Student: A tryptophan on a target loop stands out at this site, among several histidines. The target is a DinB superfamily protein from the Terrabacteria group: MSSETGALLASLGDQRKHILGALDGLDEDALRRPVLPSGWNCLGLVRHLSLDVERLWFRVVTAGRPDLLVPGDAWHADDQPAAAVLDGYRQEIAAADAVIAATPLDRAPAWWPDDAFGDWRLADLRETILHVITETATHAGHLDAARELLDGHRWLVLT

The starting design is a 92-residue minibinder: SGYVSFFKLRKLRKLVKEIEEKFDDPEMVKALEDLLDAVRMSPSLSRKEVARALRGLIAKAKNPEERKIIERMLEIVKSPKMVFLGDFDENQ

Computed backbone of the complex, before any changes:
């Protein structure tokens, strides 16, 4: 593994740990309670990260597996146990890491969702990892705000 | 509820292509494409903010049929599920 790949994975790993850590100790009811006007709940956000982010960018786009796409609204987690949603995220992380470890950073997407993003493209895996880091970090911030509203707890990476 | 999912973005993009193909309204097409690009570029852009932008564009539609398509886009964004527009597609 190159030192660059290792640095990108460490940064992405920190964000993924933040997502799960921000939810640690919340019960099922709290995980499903929307506390922000935007209307999402924590489990919906995690399912979105699993399917629209980890699976989409690494397994589908980078590895060329559009057969893995699941139709529907990824944010809708109402008919799954909380444990299954959280474990699904861990499974997508493990599968994504296997794709990243097997792929050069300058490898172009094997497949692209031509009907979703207009002319926008990611040139290679390096840009793809940076895009996923950015989205995961933004949603980690959303979870920090939601956690504080749910029970006053603050999960901070540096405290 | 929350933010726009990948499959919702796909449905929205298809509706913009329908407008482009059926109507001569390049300003509307550009405005809709810019909105969908903003959804991609900003994961903090909520469904409610996207809905607000779509309501503004509905008010600017020159044609009742164009307006109906943008109203379908608004319904997709507001729905907690994607089942009522192309519900057979979601189950396939």
């Amino acid at each position: 593994m190159s030192s660059e790949t290792g640095a990108l994975l460490a940064s992405l790993g920190d964000q993924r740990k933040h997502i799960l850590g921000a939810l640690d100790g919340l019960d099922e009811d709290a995980l499903r309670r929307p506390v922000l006007p935007s209307g999402w709940n924590c489990l919906g956000l995690v399912r979105h990260l699993s399917l629209d982010v980890e699976r989409l960018w690494f397994r589908v786009v980078t590895a060329g597996r559009p057969d893995l796409l699941v139709p529907g609204d990824a944010w809708h987690a109402d008919d799954q146990p909380a444990a299954a949603v959280l474990d699904g995220y861990r499974q997508e992380i493990a599968a994504a890491d296997a794709v990243i470890a097997a792929t050069p950073l300058d490898r172009a997407p094997a497949w692209w969702p031509d009907d979703a993003f207009g002319d926008w493209r990611l040139a290679d895996l390096r840009e793809t990892i940076l895009h996923v880091i950015t989205e995961t970090a933004t949603h980690a911030g959303h979870l920090d705000a939601a956690r504080e509203l749910l029970d006053g707890h603050r999960w901070l990476v540096l405290t | 509820s929350g933010y726009v999912s990948f499959f919702k973005l796909r449905k929205l993009r298809k509706l913009v292509k329908e407008i482009e193909e059926k109507f001569d309204d390049p300003e509307m097409v550009k405005a809709l494409e810019d909105l969908l690009d903003a959804v991609r570029m900003s994961p903090s852009l909520s469904r409610k903010e996207v809905a607000r932008a779509l309501r503004g564009l509905i008010a600017k539609a020159k044609n009742p049929e164009e307006r109906k398509i943008i109203e379908r886009m608004l319904e997709i964004v507001k729905s907690p599920k994607m089942v009522f527009l192309g519900d057979f597609d979601e189950n396939q």

Tutor: That is the target's Trp75, contacted by binder Tyr3. All structures and binding effects here are computed estimates, which only experiments could confirm. Each trial is compared with the reference, the best design so far.

Student: True or false: Y3F/S79D/F88Y weakens predicted binding.

Tutor: False, it is predicted to be far stronger, and this becomes the reference. Binder loop residue Tyr3 hydrogen-bonded to target Trp40 and His142. Without that hydroxyl, in a shifted pose, Phe3 lies against target Glu135, Thr138 and His139, keeping its backbone bond to Trp75. On the binder's loops, Asp79 has no lasting contact and Tyr88 only grazes target Pro37. Phe3 looks the likeliest cause, but it isn't isolated.

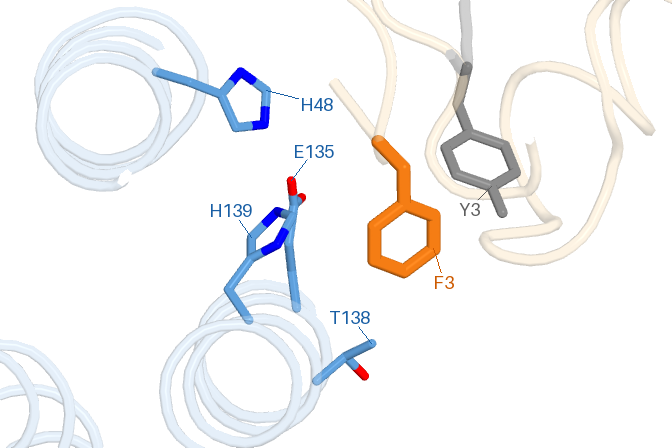
Y3F near target His48, Glu135, Thr138 and His139, with the old binder laid onto the new pose, the old side chain gray, the new one orange and target residues blue. Only one of the repeated predictions is pictured each time, with dashes for its possible hydrogen bonds; only those that persist from model to model count as bonds in the text.

Student: True or false: K8Y/R55E would outperform the reference.

Tutor: True, it is predicted to, and both mutations carry forward. In the binder's first helix, Tyr8 rests on target Asp73 as Lys8 did, perhaps offering a broader, more rigid surface. Binder Ser5 also gains a hydrogen bond to Asp73. Position 55, in the third helix, stays off the target, though its share of the gain is unknown.

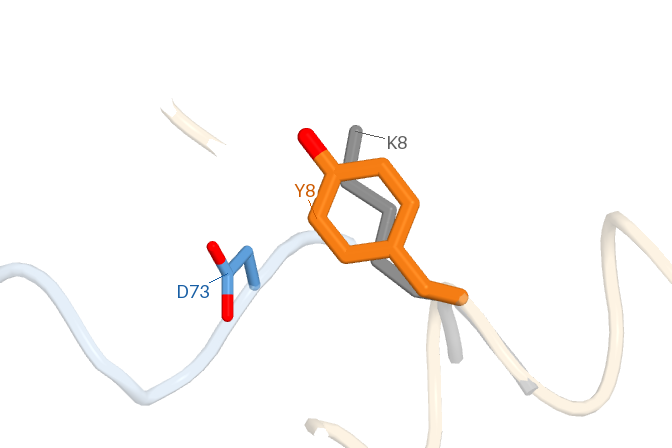
K8Y beside target Asp73.

Student: If the reference acquires R40M/F84L, which way does binding move?

Tutor: Probably nowhere; the prediction stays flat, so the reference stands. In the binder's second helix, Met40 covers target Phe117 and Trp120 as Arg40 did, suggesting that these rings don't need the positive charge. Binder loop position 84 merely brushes target Ser38 either way.

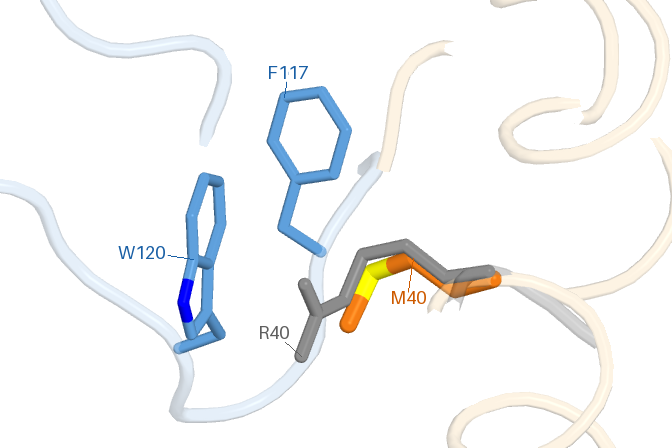
R40M with target Phe117 and Trp120.

Student: How does S1V/S5F/D89Y change binding?

Tutor: It severely erodes predicted binding and is dropped. In the reference, binder Ser1 shares a backbone hydrogen bond with target Asp52, Ser5 bonds to target Asp73, and Asp89 touches target Pro37. Larger, greasier side chains may not suit these loop positions, but the variant can't be placed reliably, so the cause is uncertain.

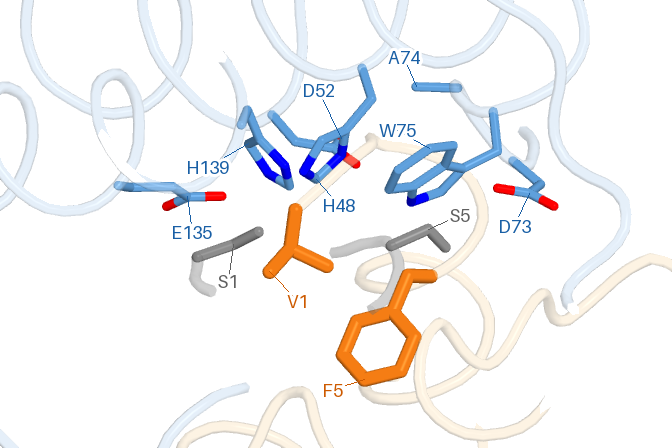
S1V and S5F laid onto the earlier design's pose, near target His48, Asp52, Asp73, Ala74, Trp75, Glu135 and His139.

Student: I need a binder at least as good as the reference. Does R40I/V83G clear that bar?

Tutor: No, it is predicted to fall far short. Binder Ile40 still meets target Phe117 and Trp120. However, binder loop residue Val83 was nestled against target Trp40 and Trp75, and glycine loses that contact while the pose shifts. Removing a hydrophobic side chain and loosening the loop is the more plausible explanation.

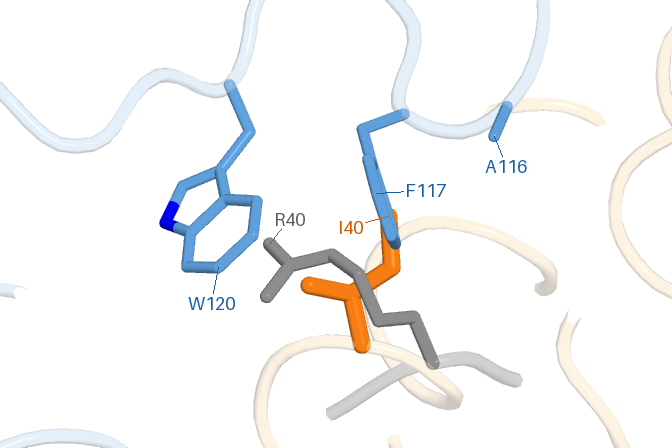
R40I with target Ala116, Phe117 and Trp120.

Student: True or false: E66M makes a weaker binder.

Tutor: False; predicted binding barely shifts, and the reference stays. Position 66, in the binder's fourth helix, makes no lasting target contact as glutamate or methionine.

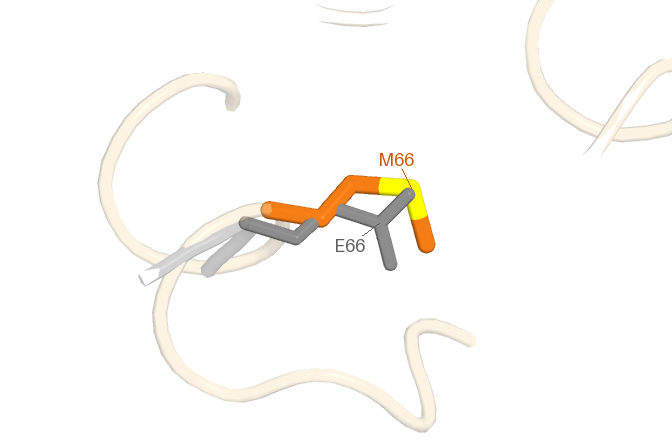
E66M, with no target residue close enough to be drawn.

Student: True or false: F3L/R10P would beat the reference.

Tutor: False, it is expected to do far worse. Binder Leu3 only skims the surface around target Glu135, Thr138 and His139 where the phenylalanine ring sat. Binder Pro10 keeps contact with target Ala116 but loses Arg10's salt bridge to Asp115, and proline may distort the first helix. Either mutation could be responsible.

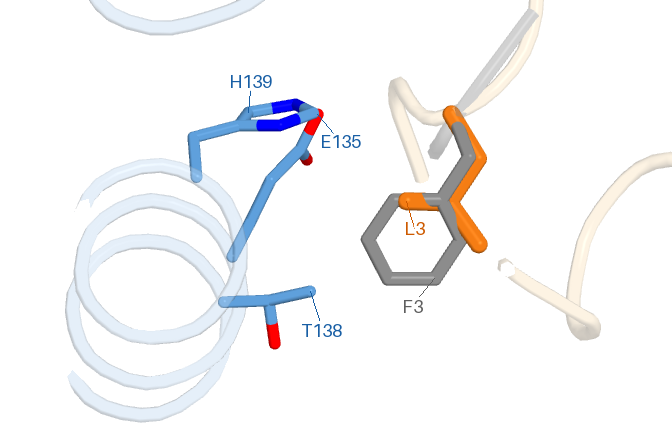
F3L with target Glu135, Thr138 and His139.

Student: Suppose the reference acquires L85P. Where does binding go?

Tutor: Upward, by the prediction, and this becomes the reference. Binder Leu85 lay against target Trp40, Trp75 and His142. Pro85 sits against Trp75, His139 and His142, and its backbone hydrogen-bonds to target Ser38 and Trp40. Binder Asp87 also gains a backbone bond to Ser38. Proline restricts the backbone, so it probably holds this loop in a shape suited to those bonds.

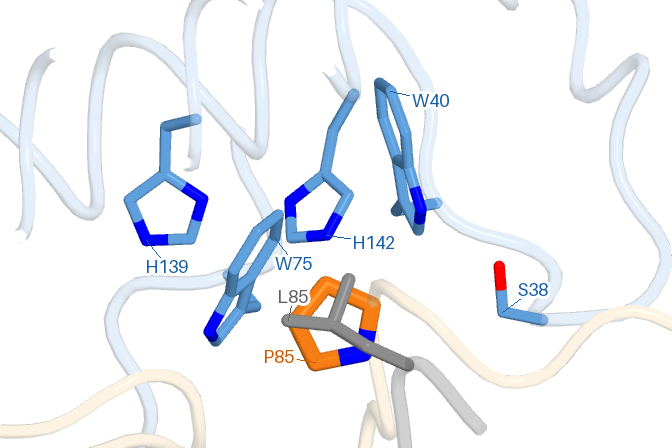
L85P among target Ser38, Trp40, Trp75, His139 and His142.

Student: Briefly, what does Y8V do to binding?

Tutor: It sharply erodes predicted binding, so tyrosine stays. Binder Val8 no longer holds contact with target Asp73, the pose shifts, and binder Ser1 loses its bonds to target Asp52. This lone mutation shows that position 8 matters in the model. Lysine and tyrosine both reached Asp73, so valine is probably too short.

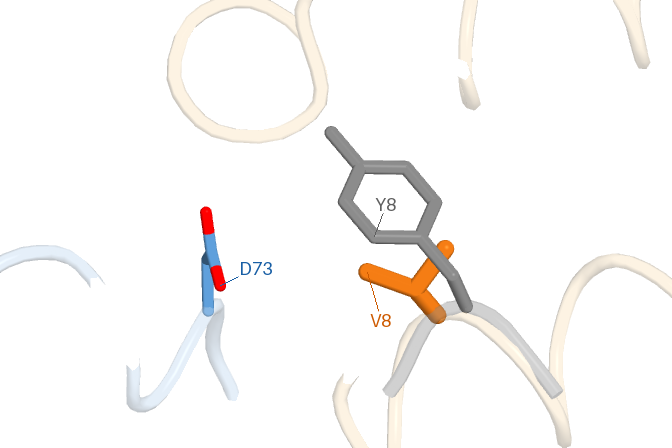
Y8V near target Asp73.

Student: Is F7E/K11E/M41Q at least as good as the reference?

Tutor: Yes, it is predicted to match it, though not to replace it. In the first helix, binder Phe7 touched target Gly72 and Asp73, and Glu7 keeps only Gly72. Binder positions 11 and 41, both helical, stay off the target before and after. The ring at position 7 may contribute little.

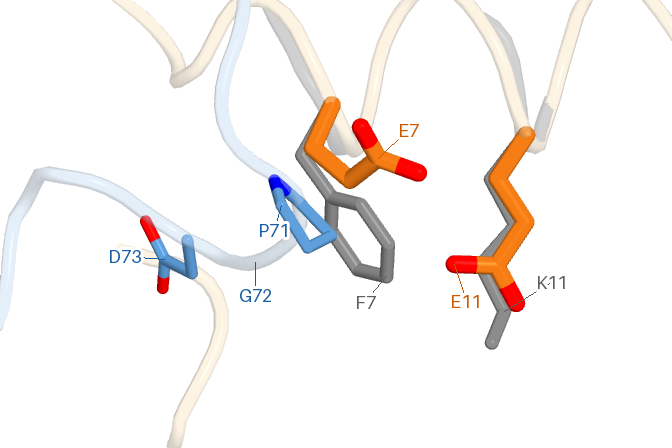
F7E and K11E near target Pro71, Gly72 and Asp73.

Student: True or false: F7V/R13T/R40N weakens binding.

Tutor: True, it is predicted to be weaker and is set aside. Binder Val7 keeps only target Gly72. In the same helix, Arg13 stretched over target Ala116, Phe117 and Gly118, whereas Thr13 meets Asp115 and Ala116, bonding to the latter's backbone. Binder Asn40 keeps target Phe117 but loses Trp120. Shorter side chains may cover this loop less well, though no single mutation can be blamed.

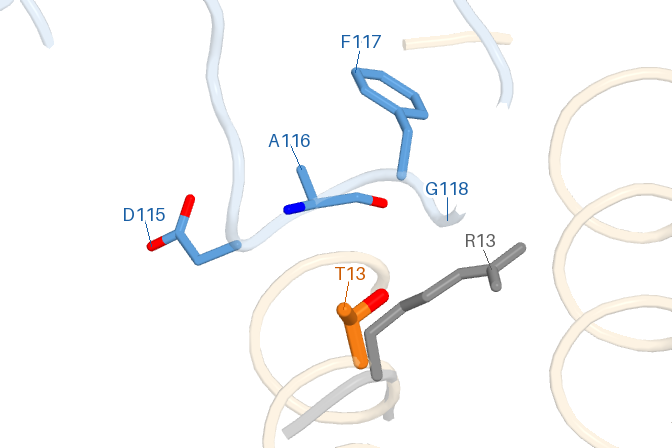
R13T with target Asp115, Ala116, Phe117 and Gly118.

Student: True or false: R40P/Y88F would outperform the reference.

Tutor: False, the two are predicted to tie, so nothing carries forward. Binder Pro40 touches target Phe117 without Trp120, which suggests that losing Trp120 is not enough to explain the previous trial. Binder Phe88 keeps Tyr88's contact with target Leu36 and adds Pro37, so the hydroxyl seems dispensable.

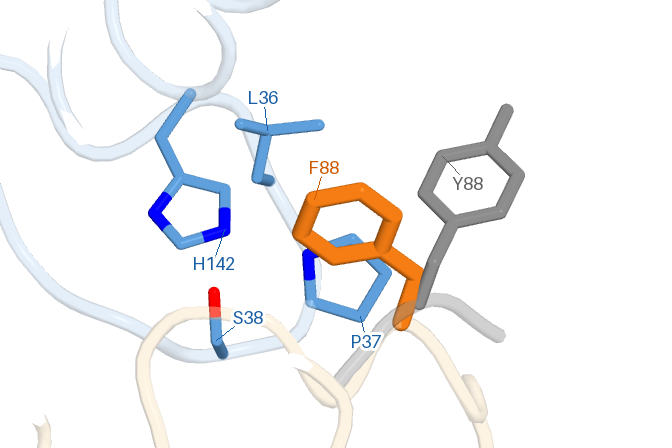
Y88F near target Leu36, Pro37, Ser38 and His142.

Student: If the reference takes on S1K/D37F, which way does binding move?

Tutor: Steeply downward, the prediction says, so it is dropped. Binder Ser1 hydrogen-bonded to the backbone of target Asp52 and touched Phe117, while Lys1 lies against target His131 and Thr134 instead. In the second helix, binder Phe37 loses Asp37's faint contact with Phe117. The salt bridge from binder Arg10 to target Asp115 also disappears. Lysine may be too long for serine's place, but it isn't tested alone.

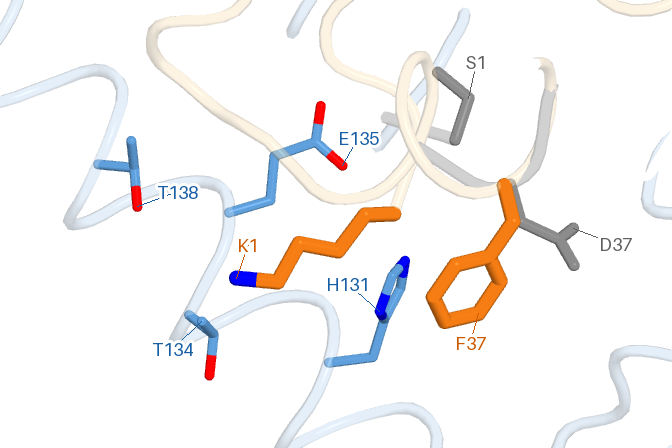
S1K and D37F, with the old binder laid onto the new pose, near target His131, Thr134, Glu135 and Thr138.

Student: In short, how does F7E/E49Q/E66M change binding?

Tutor: It leaves predicted binding about as is, and the reference holds. Binder Glu7 again keeps target Gly72 and gives up Asp73. Binder positions 49 and 66, in the third and fourth helices, have no lasting target contact with either side chain.

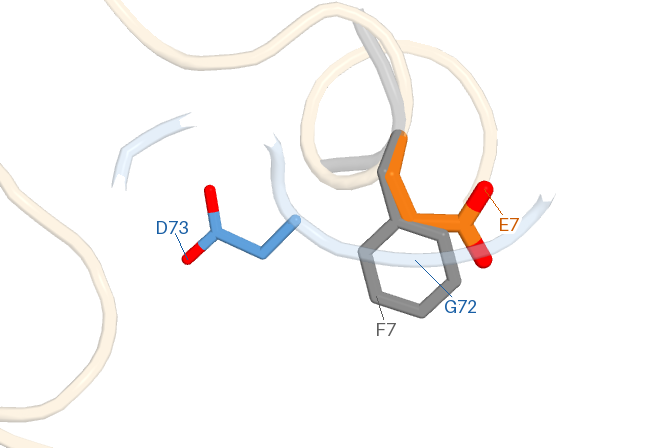
F7E beside target Gly72 and Asp73.

Student: Does F7E alone meet the bar set by the reference?

Tutor: Yes, it is predicted to equal it without displacing it. Binder Glu7 touches only target Gly72, as before. With no other mutation to mask its effect, swapping the ring for a charge appears to cost little.

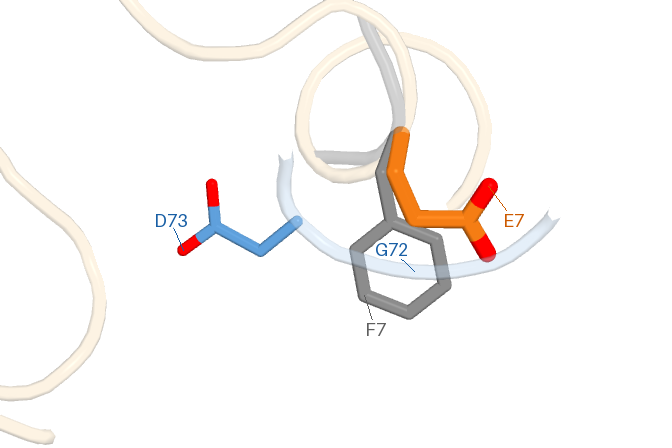
F7E on its own, with target Gly72 and Asp73.

Student: Which design is best overall?

Tutor: The one carrying Y3F/K8Y/R55E/S79D/L85P/F88Y. It is predicted to bind far better than the start, with a confidently modelled interface: SGFVSFFYLRKLRKLVKEIEEKFDDPEMVKALEDLLDAVRMSPSLSRKEVARALEGLIAKAKNPEERKIIERMLEIVKDPKMVFPGDYDENQ

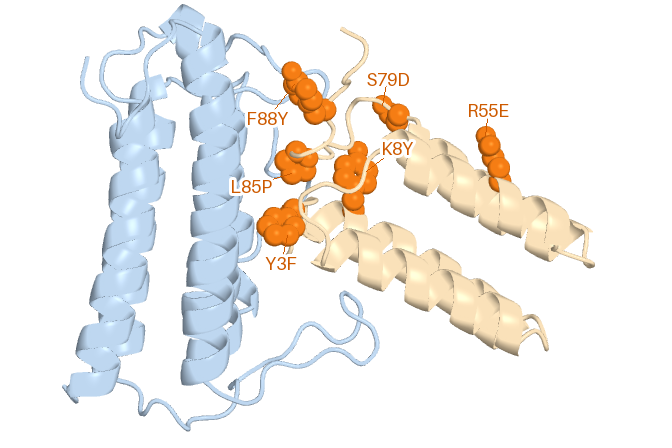
The whole final complex, with the target pale blue, the binder pale orange and side chains that differ from the start as orange spheres.

Student: So what does this target want from a binder?

Tutor: The predictions favor hydrophobic side chains around the target's tryptophans and histidines: binder Phe3 against His139, Val83 against Trp40 and Trp75, and Pro85, whose backbone bonds to Ser38 and Trp40. They also favor a side chain at position 8 long enough to reach target Asp73, with tyrosine in the best design. Positions 8 and 85 have the clearest support, since each is mutated alone.

Grouped mutations point more tentatively to small, polar binder residues at 1 and 5, by target Asp52 and Asp73, and to arginines at 10 and 13, along the target loop from Asp115 to Gly118. Binder Phe6 sits among target Leu56, Leu69 and Phe117, but is never varied. Binder positions 7, 40, 66 and 88 tolerate some substitution. The predictions argue against valine at 8 and, less certainly, against bulk at 1 or 5, leucine at 3, proline at 10 and glycine at 83.